# Changing a nanobody against ComFB, step by step

The target is late competence development protein ComFB from Tissierellales, possibly a single domain of it: MTKNYMEILVKNALNEIIDKYDICKCDKCKKDIMAIALNNLPPKYFLSSNDESEKTSFLLDRQIKISVLAKVIEAIEIFTSKKNLAL

The starting binder is a 120-residue nanobody: QVQLQESGGGLVQAGGSLRLSCAASGSFFILITPGWYRQAPGKQRELVAAIRRAGSAEYANSVKGRFTISRDNAANTVYLQMNSLKPEDTAVYYCNVETLNLNGEEYQYWGQGTQVTVSS

The predicted pose of the binder on its target:
């Protein structure tokens, strides 16, 4: 199955920072936060002809990682505002 | 390191307008909740406005309807549009930013302060 490598970065960023927020941290809530972030990031797929080093370079790229972290923070804020409105 | 560049203060007559800017520069950081505080002589520093990354804003009651905070995430810049200024708005205005880096470290930075003086 084709894999969006942006999912790896989003999951890693969320796990790194989620404890800084007083929010629900269950699997369903994490999935919703990840979905919000991924919908606001370009997907990243690799062709069979791409070297494995290209995947590693993408996952370690600090500019990409900071962009992903920004979108994850925005996703947490959006998720929190929707939950507050439901109260 | 994150560095702040503030601009936009000065002397203005009551009823006038000013626009404050605070630009943050550095490598590999995220502005989380930048904002503006002010301090008049003999008074405590008070929150004027703050804005979250997704755009939600908070305002002091004394400035609601007159001041608007905004941010440009691509430029790491926060703005305060101050309309219908009153003499009681006279204060030193400080940019405050909270940052997050790739190591998950949080830092808070304060600007040098910008004098706003509103004459009657």
């Amino acid at each position: 199955m084709t894999k969006n490598y942006m999912e790896i970065l989003v999951k890693n960023a969320l796990n790194e920072i989620i404890d800084k927020y007083d929010i629900c941290k269950c699997d369903k809530c994490k999935k919703d936060i990840m979905a919000i972030a991924l919908n606001n990031l370009p997907p990243k797929y690799f062709l069979s002809s791409n070297d494995e080093s290209e995947k590693t370079s993408f996952l370690l790229d600090r500019q990409i990682k900071i962009s992903v972290l920004a979108k994850v923070i925005e996703a947490i804020e959006i998720f929190t505002s929707k939950k507050n409105l439901a109260l | 390191q994150v560095q702040l560049q503030e601009s936009g203060g000065g002397l203005v007559q009551a009823g006038g307008s000013l626009r404050l800017s605070c630009a943050a520069s550095g490598s590999f950081f995220i502005l989380i909740t930048p904002g503006w505080y002010r301090q008049a002589p003999g008074k405590q520093r008070e929150l004027v406005a703050a804005i979250r990354r997704a755009g939600s804003a908070e305002y002091a009651n004394s400035v609601k309807g007159r001041f608007t905070i905004s941010r440009d995430n691509a430029a790491n810049t926060v703005y305060l549009q101050m309309n219908s200024l009153k003499p009681e708005d006279t204060a030193v205005y400080y940019c405050n930013v909270e940052t997050l880096n790739l190591n998950g470290e949080e830092y808070q930075y304060w600007g040098q302060g910008t004098q706003v003086t509103v004459s009657s």

Numbering runs sequentially along each chain, not by an antibody scheme. The structures and binding effects described here are all computed, and none has been measured.

The site is helical, with hydrophobic target residues I66, L69, A70 and I73 bordered by charged ones. In the nanobody's CDR1 loop, F28 lies against target R62 and Q63, and I30 covers the hydrophobic patch. From CDR2, R52, R53 and A54 meet target E77, and R53 forms a salt bridge with target E74. From CDR3, L100 touches target K20, L69 and I73, L102 rests on target R62, K65 and I66, and the backbone of G104 hydrogen-bonds to target K20.

Each step changes the nanobody and is compared with the parent sequence, meaning the best design so far.

## Step 1

How is predicted binding affected by I32→Y + L102→V?

Negatively, so the parent sequence stays. In CDR1, I32 only grazes target E77, whereas tyrosine hydrogen-bonds to target Y21 and lies against Y21 and I73. In CDR3, the shorter valine loses target K65, and binder L100 lets go of target K20 and L69. These losses may outweigh the tyrosine's gains.

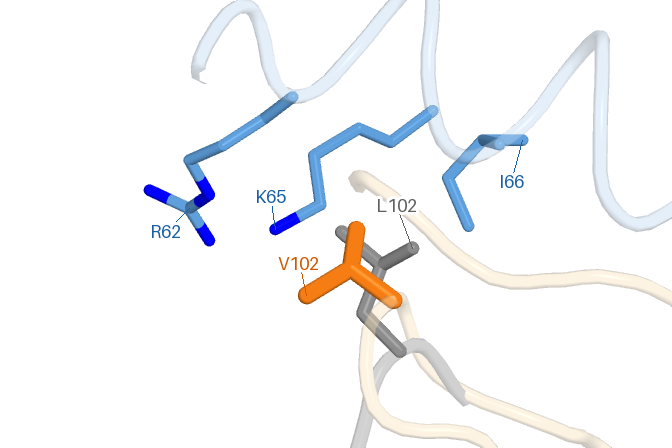
L102→V beside target R62, K65 and I66, with the old side chain gray, the new one orange and target residues blue. In every panel, a dashed line is a polar contact in that particular model; some don't hold up in repeat predictions, and the text doesn't count them.

## Step 2

What verdict would you give I30→V + R53→F for binding the target?

Unfavourable: modelled binding goes down, and the pair is dropped. Valine covers the same four target residues as isoleucine. Phenylalanine adds target I73 but cannot form the salt bridge to E74, and binder R52 slips off target E77. Binder E106 gains contact with target K20. The disturbance in CDR2 seems the likelier cost.

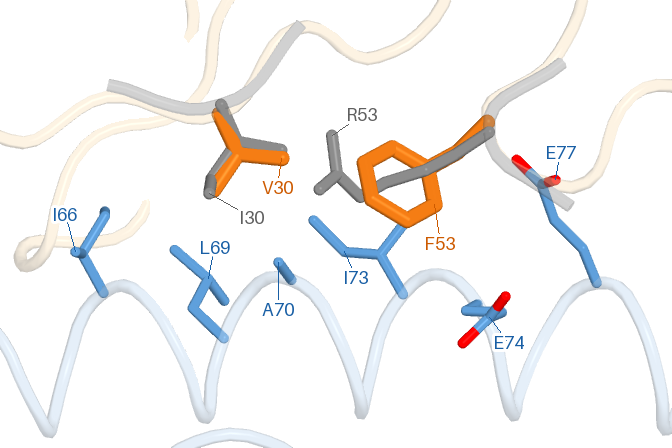
I30→V and R53→F with target I66, L69, A70, I73, E74 and E77.

## Step 3

Is N101→P + N103→H positive, negative or null for predicted affinity?

Negative, most likely, and neither is kept. Both CDR3 asparagines make only glancing contacts. Proline makes no steady one, while histidine hydrogen-bonds to target E16, and binder F28 gains target I66. However, binder L100 and G104 both lose target K20, perhaps because proline restricts the loop's shape.

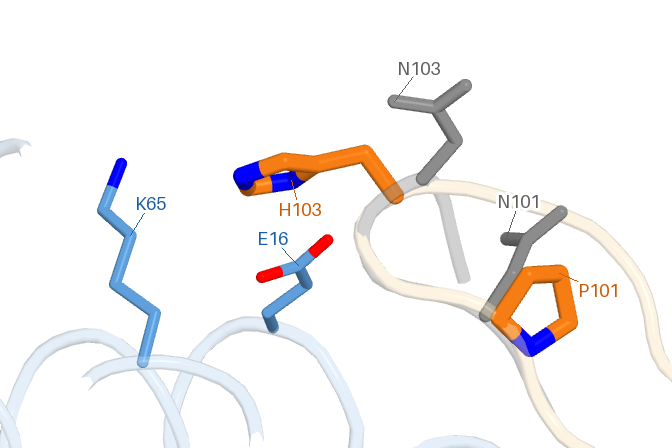
N101→P and N103→H with target E16 and K65.

## Step 4

How does N101→M + L102→N affect modelled binding?

Very negatively, so the parent sequence stands. Methionine finds no stable partner. Leucine at 102 lies along target R62, K65 and I66, but asparagine merely brushes R62 and I66, and binder L100 loses target K20. Arginine and lysine have long hydrocarbon stems, which probably suit leucine better than a small polar amide.

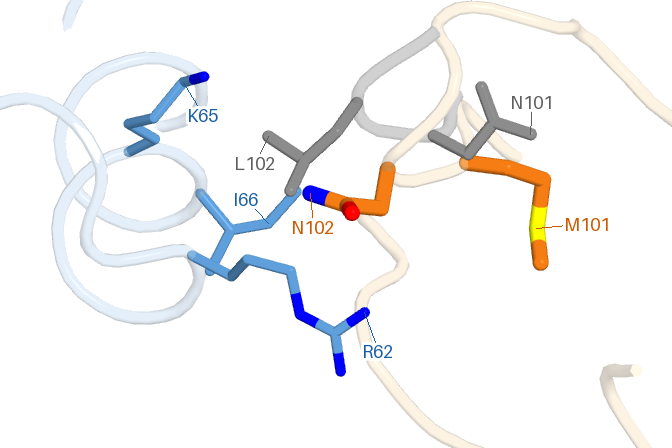
N101→M and L102→N with target R62, K65 and I66.

## Step 5

What is the verdict on L102→F + N103→F?

Unfavourable: predicted binding falls, and both are discarded. F102 keeps target R62 and K65 but misses I66. F103, like the asparagine, hardly reaches target E16, and binder L100 again loses target K20. Being hydrophobic may not be enough at 102, where a flat ring seems to fit less well than leucine.

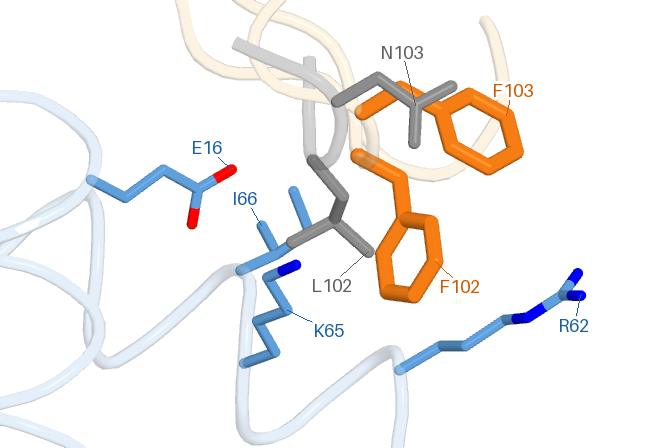
L102→F and N103→F with target E16, R62, K65 and I66.

## Step 6

How would you rate I30→L + R52→S + N103→G + E106→P for affinity?

Strongly negative in the prediction, so none is retained. L30 loses target I73, which binder I32 picks up. S52 replaces arginine's packing against target E77 with a hydrogen bond. G103 stays marginal, and P106 settles against target K20. These modest shifts do not explain so large a fall, though glycine and proline might alter CDR3's shape.

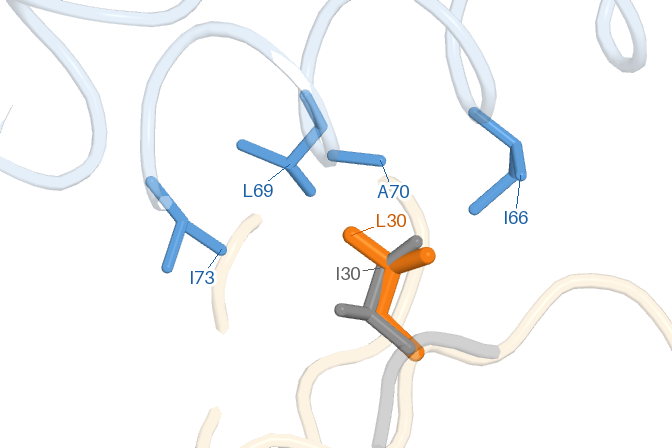
I30→L with target I66, L69, A70 and I73.

## Step 7

What does F29→Y + R53→I do to predicted binding?

It lowers it sharply, and the parent sequence remains. In the parent, F29 skims target I66, while R53 engages target A70, E74 and E77. Isoleucine cannot form the salt bridge and is bulky close to the backbone. The variant cannot be placed reliably on the target, however, so the cause is uncertain.

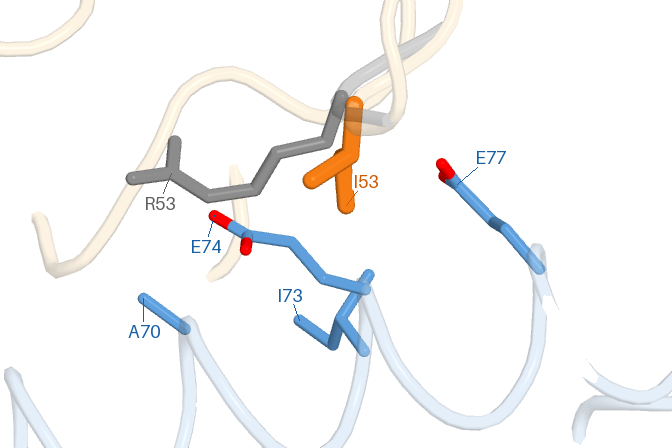
R53→I, with the variant laid onto the earlier design's pose, beside target A70, I73, E74 and E77.

## Step 8

What verdict does F28→Y + I30→V earn?

Favourable: modelled binding goes up, and this becomes the parent sequence. Y28 still rests on target R62 and Q63, V30 still covers the hydrophobic patch, and binder E106 now lies against target K20. Tyrosine's hydroxyl may suit its polar surroundings, but the contacts say little about the gain. Step 2 also has V30, so the different outcomes point to its partner changes.

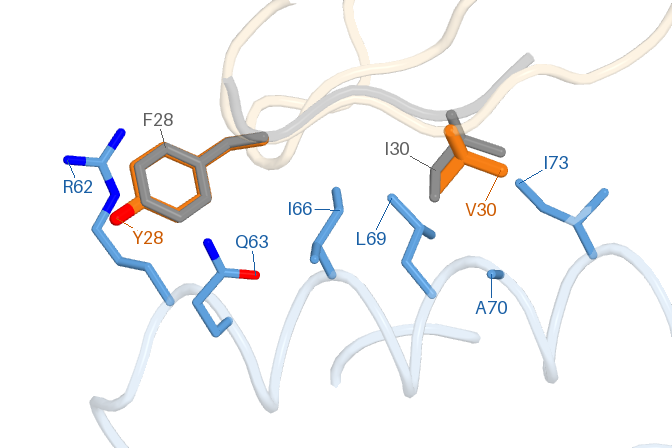
F28→Y and I30→V with target R62, Q63, I66, L69, A70 and I73.

## Step 9

Does R53→H + A54→R rate as positive, negative or null?

Strongly negative for predicted affinity, so it is set aside. H53 keeps target A70 and E74 but loses the backbone hydrogen bond to E77. R54 retains its own bond to target E77 and spreads onto E74 and I78, without forming a salt bridge. The wider contact apparently fails to make up for an unsettled CDR2 backbone.

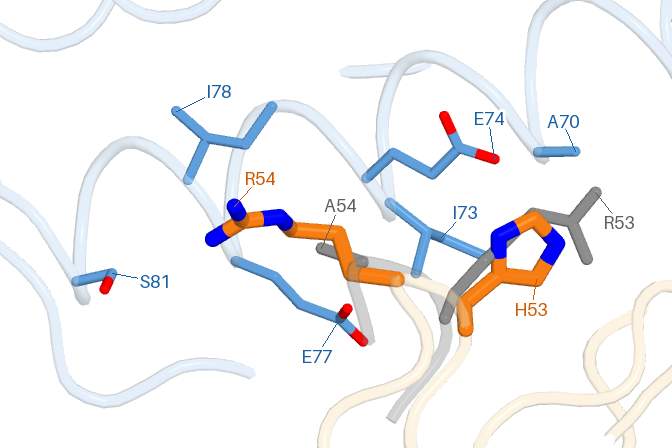
R53→H and A54→R with target A70, I73, E74, E77, I78 and S81.

## Step 10

How is computed binding affected by Y28→D + E106→T?

It isn't, really, and the parent sequence is kept. Aspartate gives up the ring's packing on target R62 and Q63, only skimming R62 and I66. Threonine touches target K20 as glutamate does. Either the ring contributes little or the two changes offset each other.

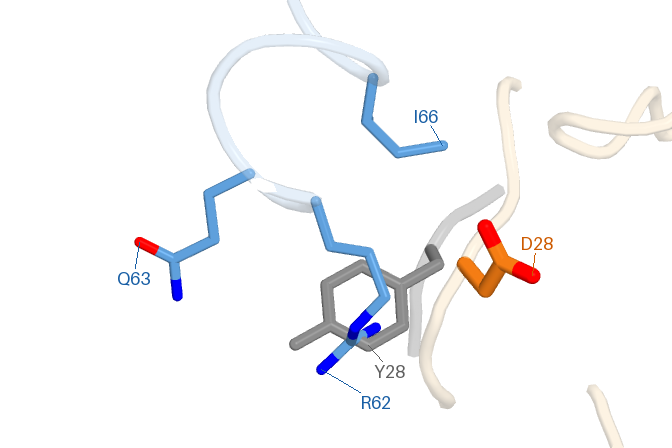
Y28→D with target R62, Q63 and I66.

## Step 11

What verdict would you give L100→I + G104→W?

Favourable: predicted binding rises, and both pass into the parent sequence. I100 holds target K20 and L69 but gives up I17. Glycine at 104 has no side chain to offer, whereas tryptophan covers target A13, E16, I17 and L69 while keeping the backbone bond to K20. Burying this extra surface plausibly drives the gain, although neither change is tested alone.

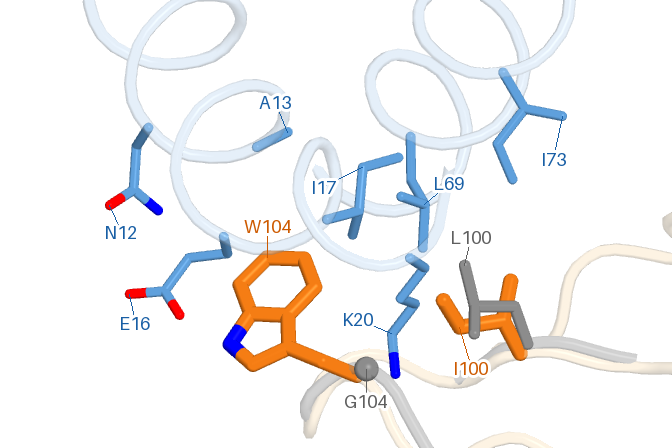
L100→I and G104→W with target N12, A13, E16, I17, K20, L69 and I73.

## Step 12

Where does I32→L + P34→G + R53→L + W104→L fall: positive, negative or null?

Positive for predicted affinity, most likely, and all four are carried forward. L32 stays on target I73, and position 34 still makes no steady contact. L53 trades the salt bridge to target E74 for contact with I73, keeping its backbone bond to E77. L104 retains all of tryptophan's partners except target A13.

Elsewhere, binder R52 and E106 form salt bridges with target E77 and K20 respectively, while binder V30 loses target I73 and binder I100 loses target L69. The new charge pairs may help, but no single change can be credited. The bridge from position 53 is evidently dispensable here.

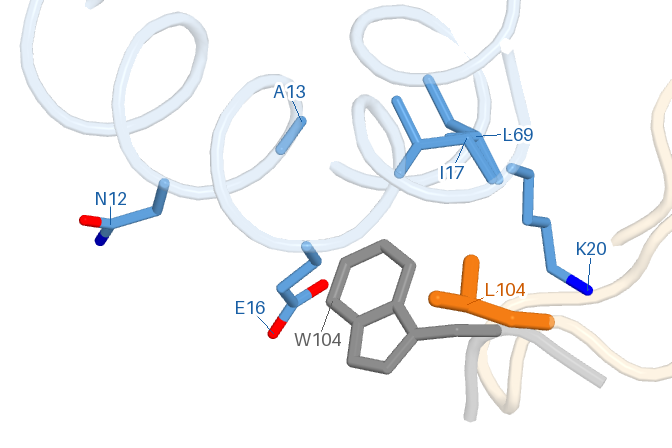
W104→L with target N12, A13, E16, I17, K20 and L69.

## Step 13

How does modelled binding respond to R52→I + L104→I?

Hardly at all, so the parent sequence stays. I52 still leans on target E77, without the salt bridge. I104 keeps target E16, I17 and L69 and exchanges the backbone bond to K20 for packing. Nonpolar contact seems able to stand in for these polar links.

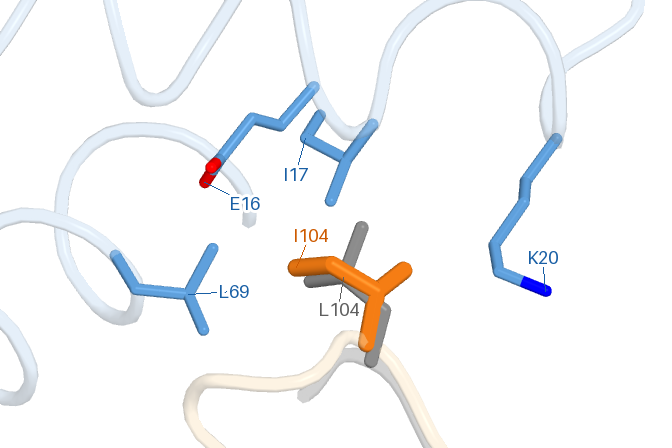
L104→I with target E16, I17, K20 and L69.

## Step 14

What is your verdict on L32→G + L102→I?

Unfavourable: computed binding drops, and the pair is left behind. Glycine abandons target I73, while I102 touches the same three target residues as leucine and binder Y28 gains target I66. Uncovering hydrophobic I73 is the visible loss, though isoleucine's different branching could also matter.

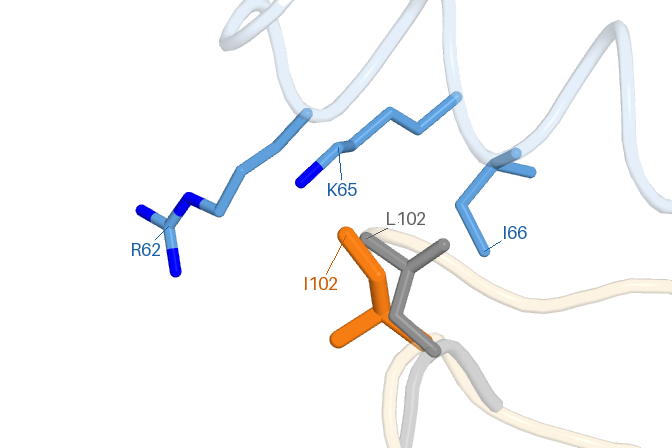
L102→I with target R62, K65 and I66.

## Step 15

How would you rate Y28→M + L53→E + L102→D + L104→I?

Strongly negative for predicted affinity, and none is adopted. M28 keeps tyrosine's partners, and I104 behaves as in step 13. E53 hydrogen-bonds to the backbone of target E74, but loses A70 and the bond to E77, and brings negative charge close to both glutamates. D102 gains a salt bridge to target R62 at the expense of leucine's packing. Repulsion and lost hydrophobic cover are the likely costs.

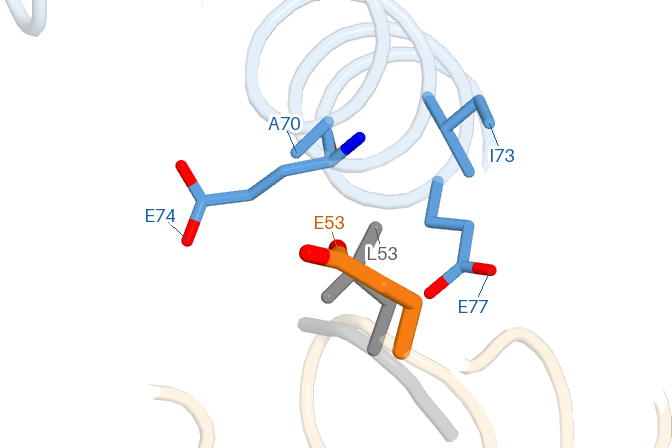
L53→E with target A70, I73, E74 and E77.

## Step 16

How is predicted binding affected by L53→F + N101→L + L104→P + E106→Q?

Negatively, so the parent sequence holds. F53 matches leucine's contacts and binder V30 regains target I73, but binder R52 leaves target E77, as it does beside F53 in step 2. L101 remains peripheral. P104 loses target L69 while adding packing on K20, and neutral Q106 forfeits the salt bridge to K20. Losing both charge pairs along with the L69 contact may explain the decline.

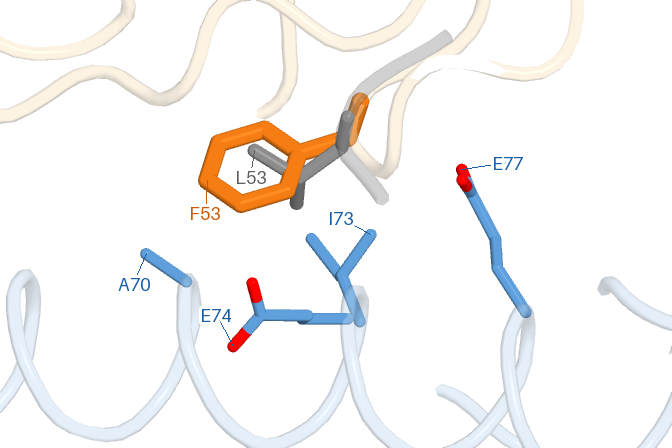
L53→F with target A70, I73, E74 and E77.

## Which design comes out best?

The step 12 design does, with a confidently modelled interface and far better predicted binding than the start. It carries F28→Y + I30→V + I32→L + P34→G + R53→L + L100→I + G104→L.

Its sequence is: QVQLQESGGGLVQAGGSLRLSCAASGSYFVLLTGGWYRQAPGKQRELVAAIRLAGSAEYANSVKGRFTISRDNAANTVYLQMNSLKPEDTAVYYCNVETINLNLEEYQYWGQGTQVTVSS

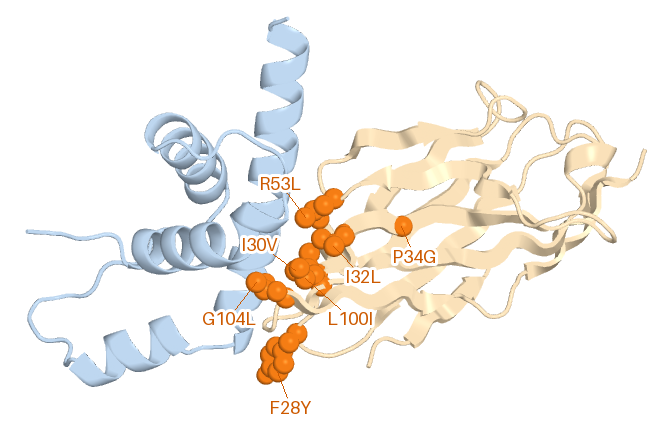
The whole final complex, with the target pale blue, the binder pale orange and side chains that differ from the start as orange spheres.

## What does this target want from a binder?

The predictions favour aliphatic side chains over the target's hydrophobic patch: valine at binder position 30 for I66, L69 and A70, and leucines at 32 and 53 for I73. In CDR3, they favour leucine at 102 against target R62, K65 and I66, and a sizeable hydrophobic residue at 104 reaching target I17 and L69. Every replacement of L102 comes with poorer predicted binding, though always alongside other changes.

At the edges, the favoured design has backbone hydrogen bonds from binder 53 and 54 to target E77, and binder I100 against target K20. Salt bridges from binder R52 and E106 and the ring at 28 fit well but appear replaceable.

The predictions argue against acid at binder 53 beside target E74 and E77, small polar residues at 102, glycine at 32, and changes that pull CDR3 away from target K20.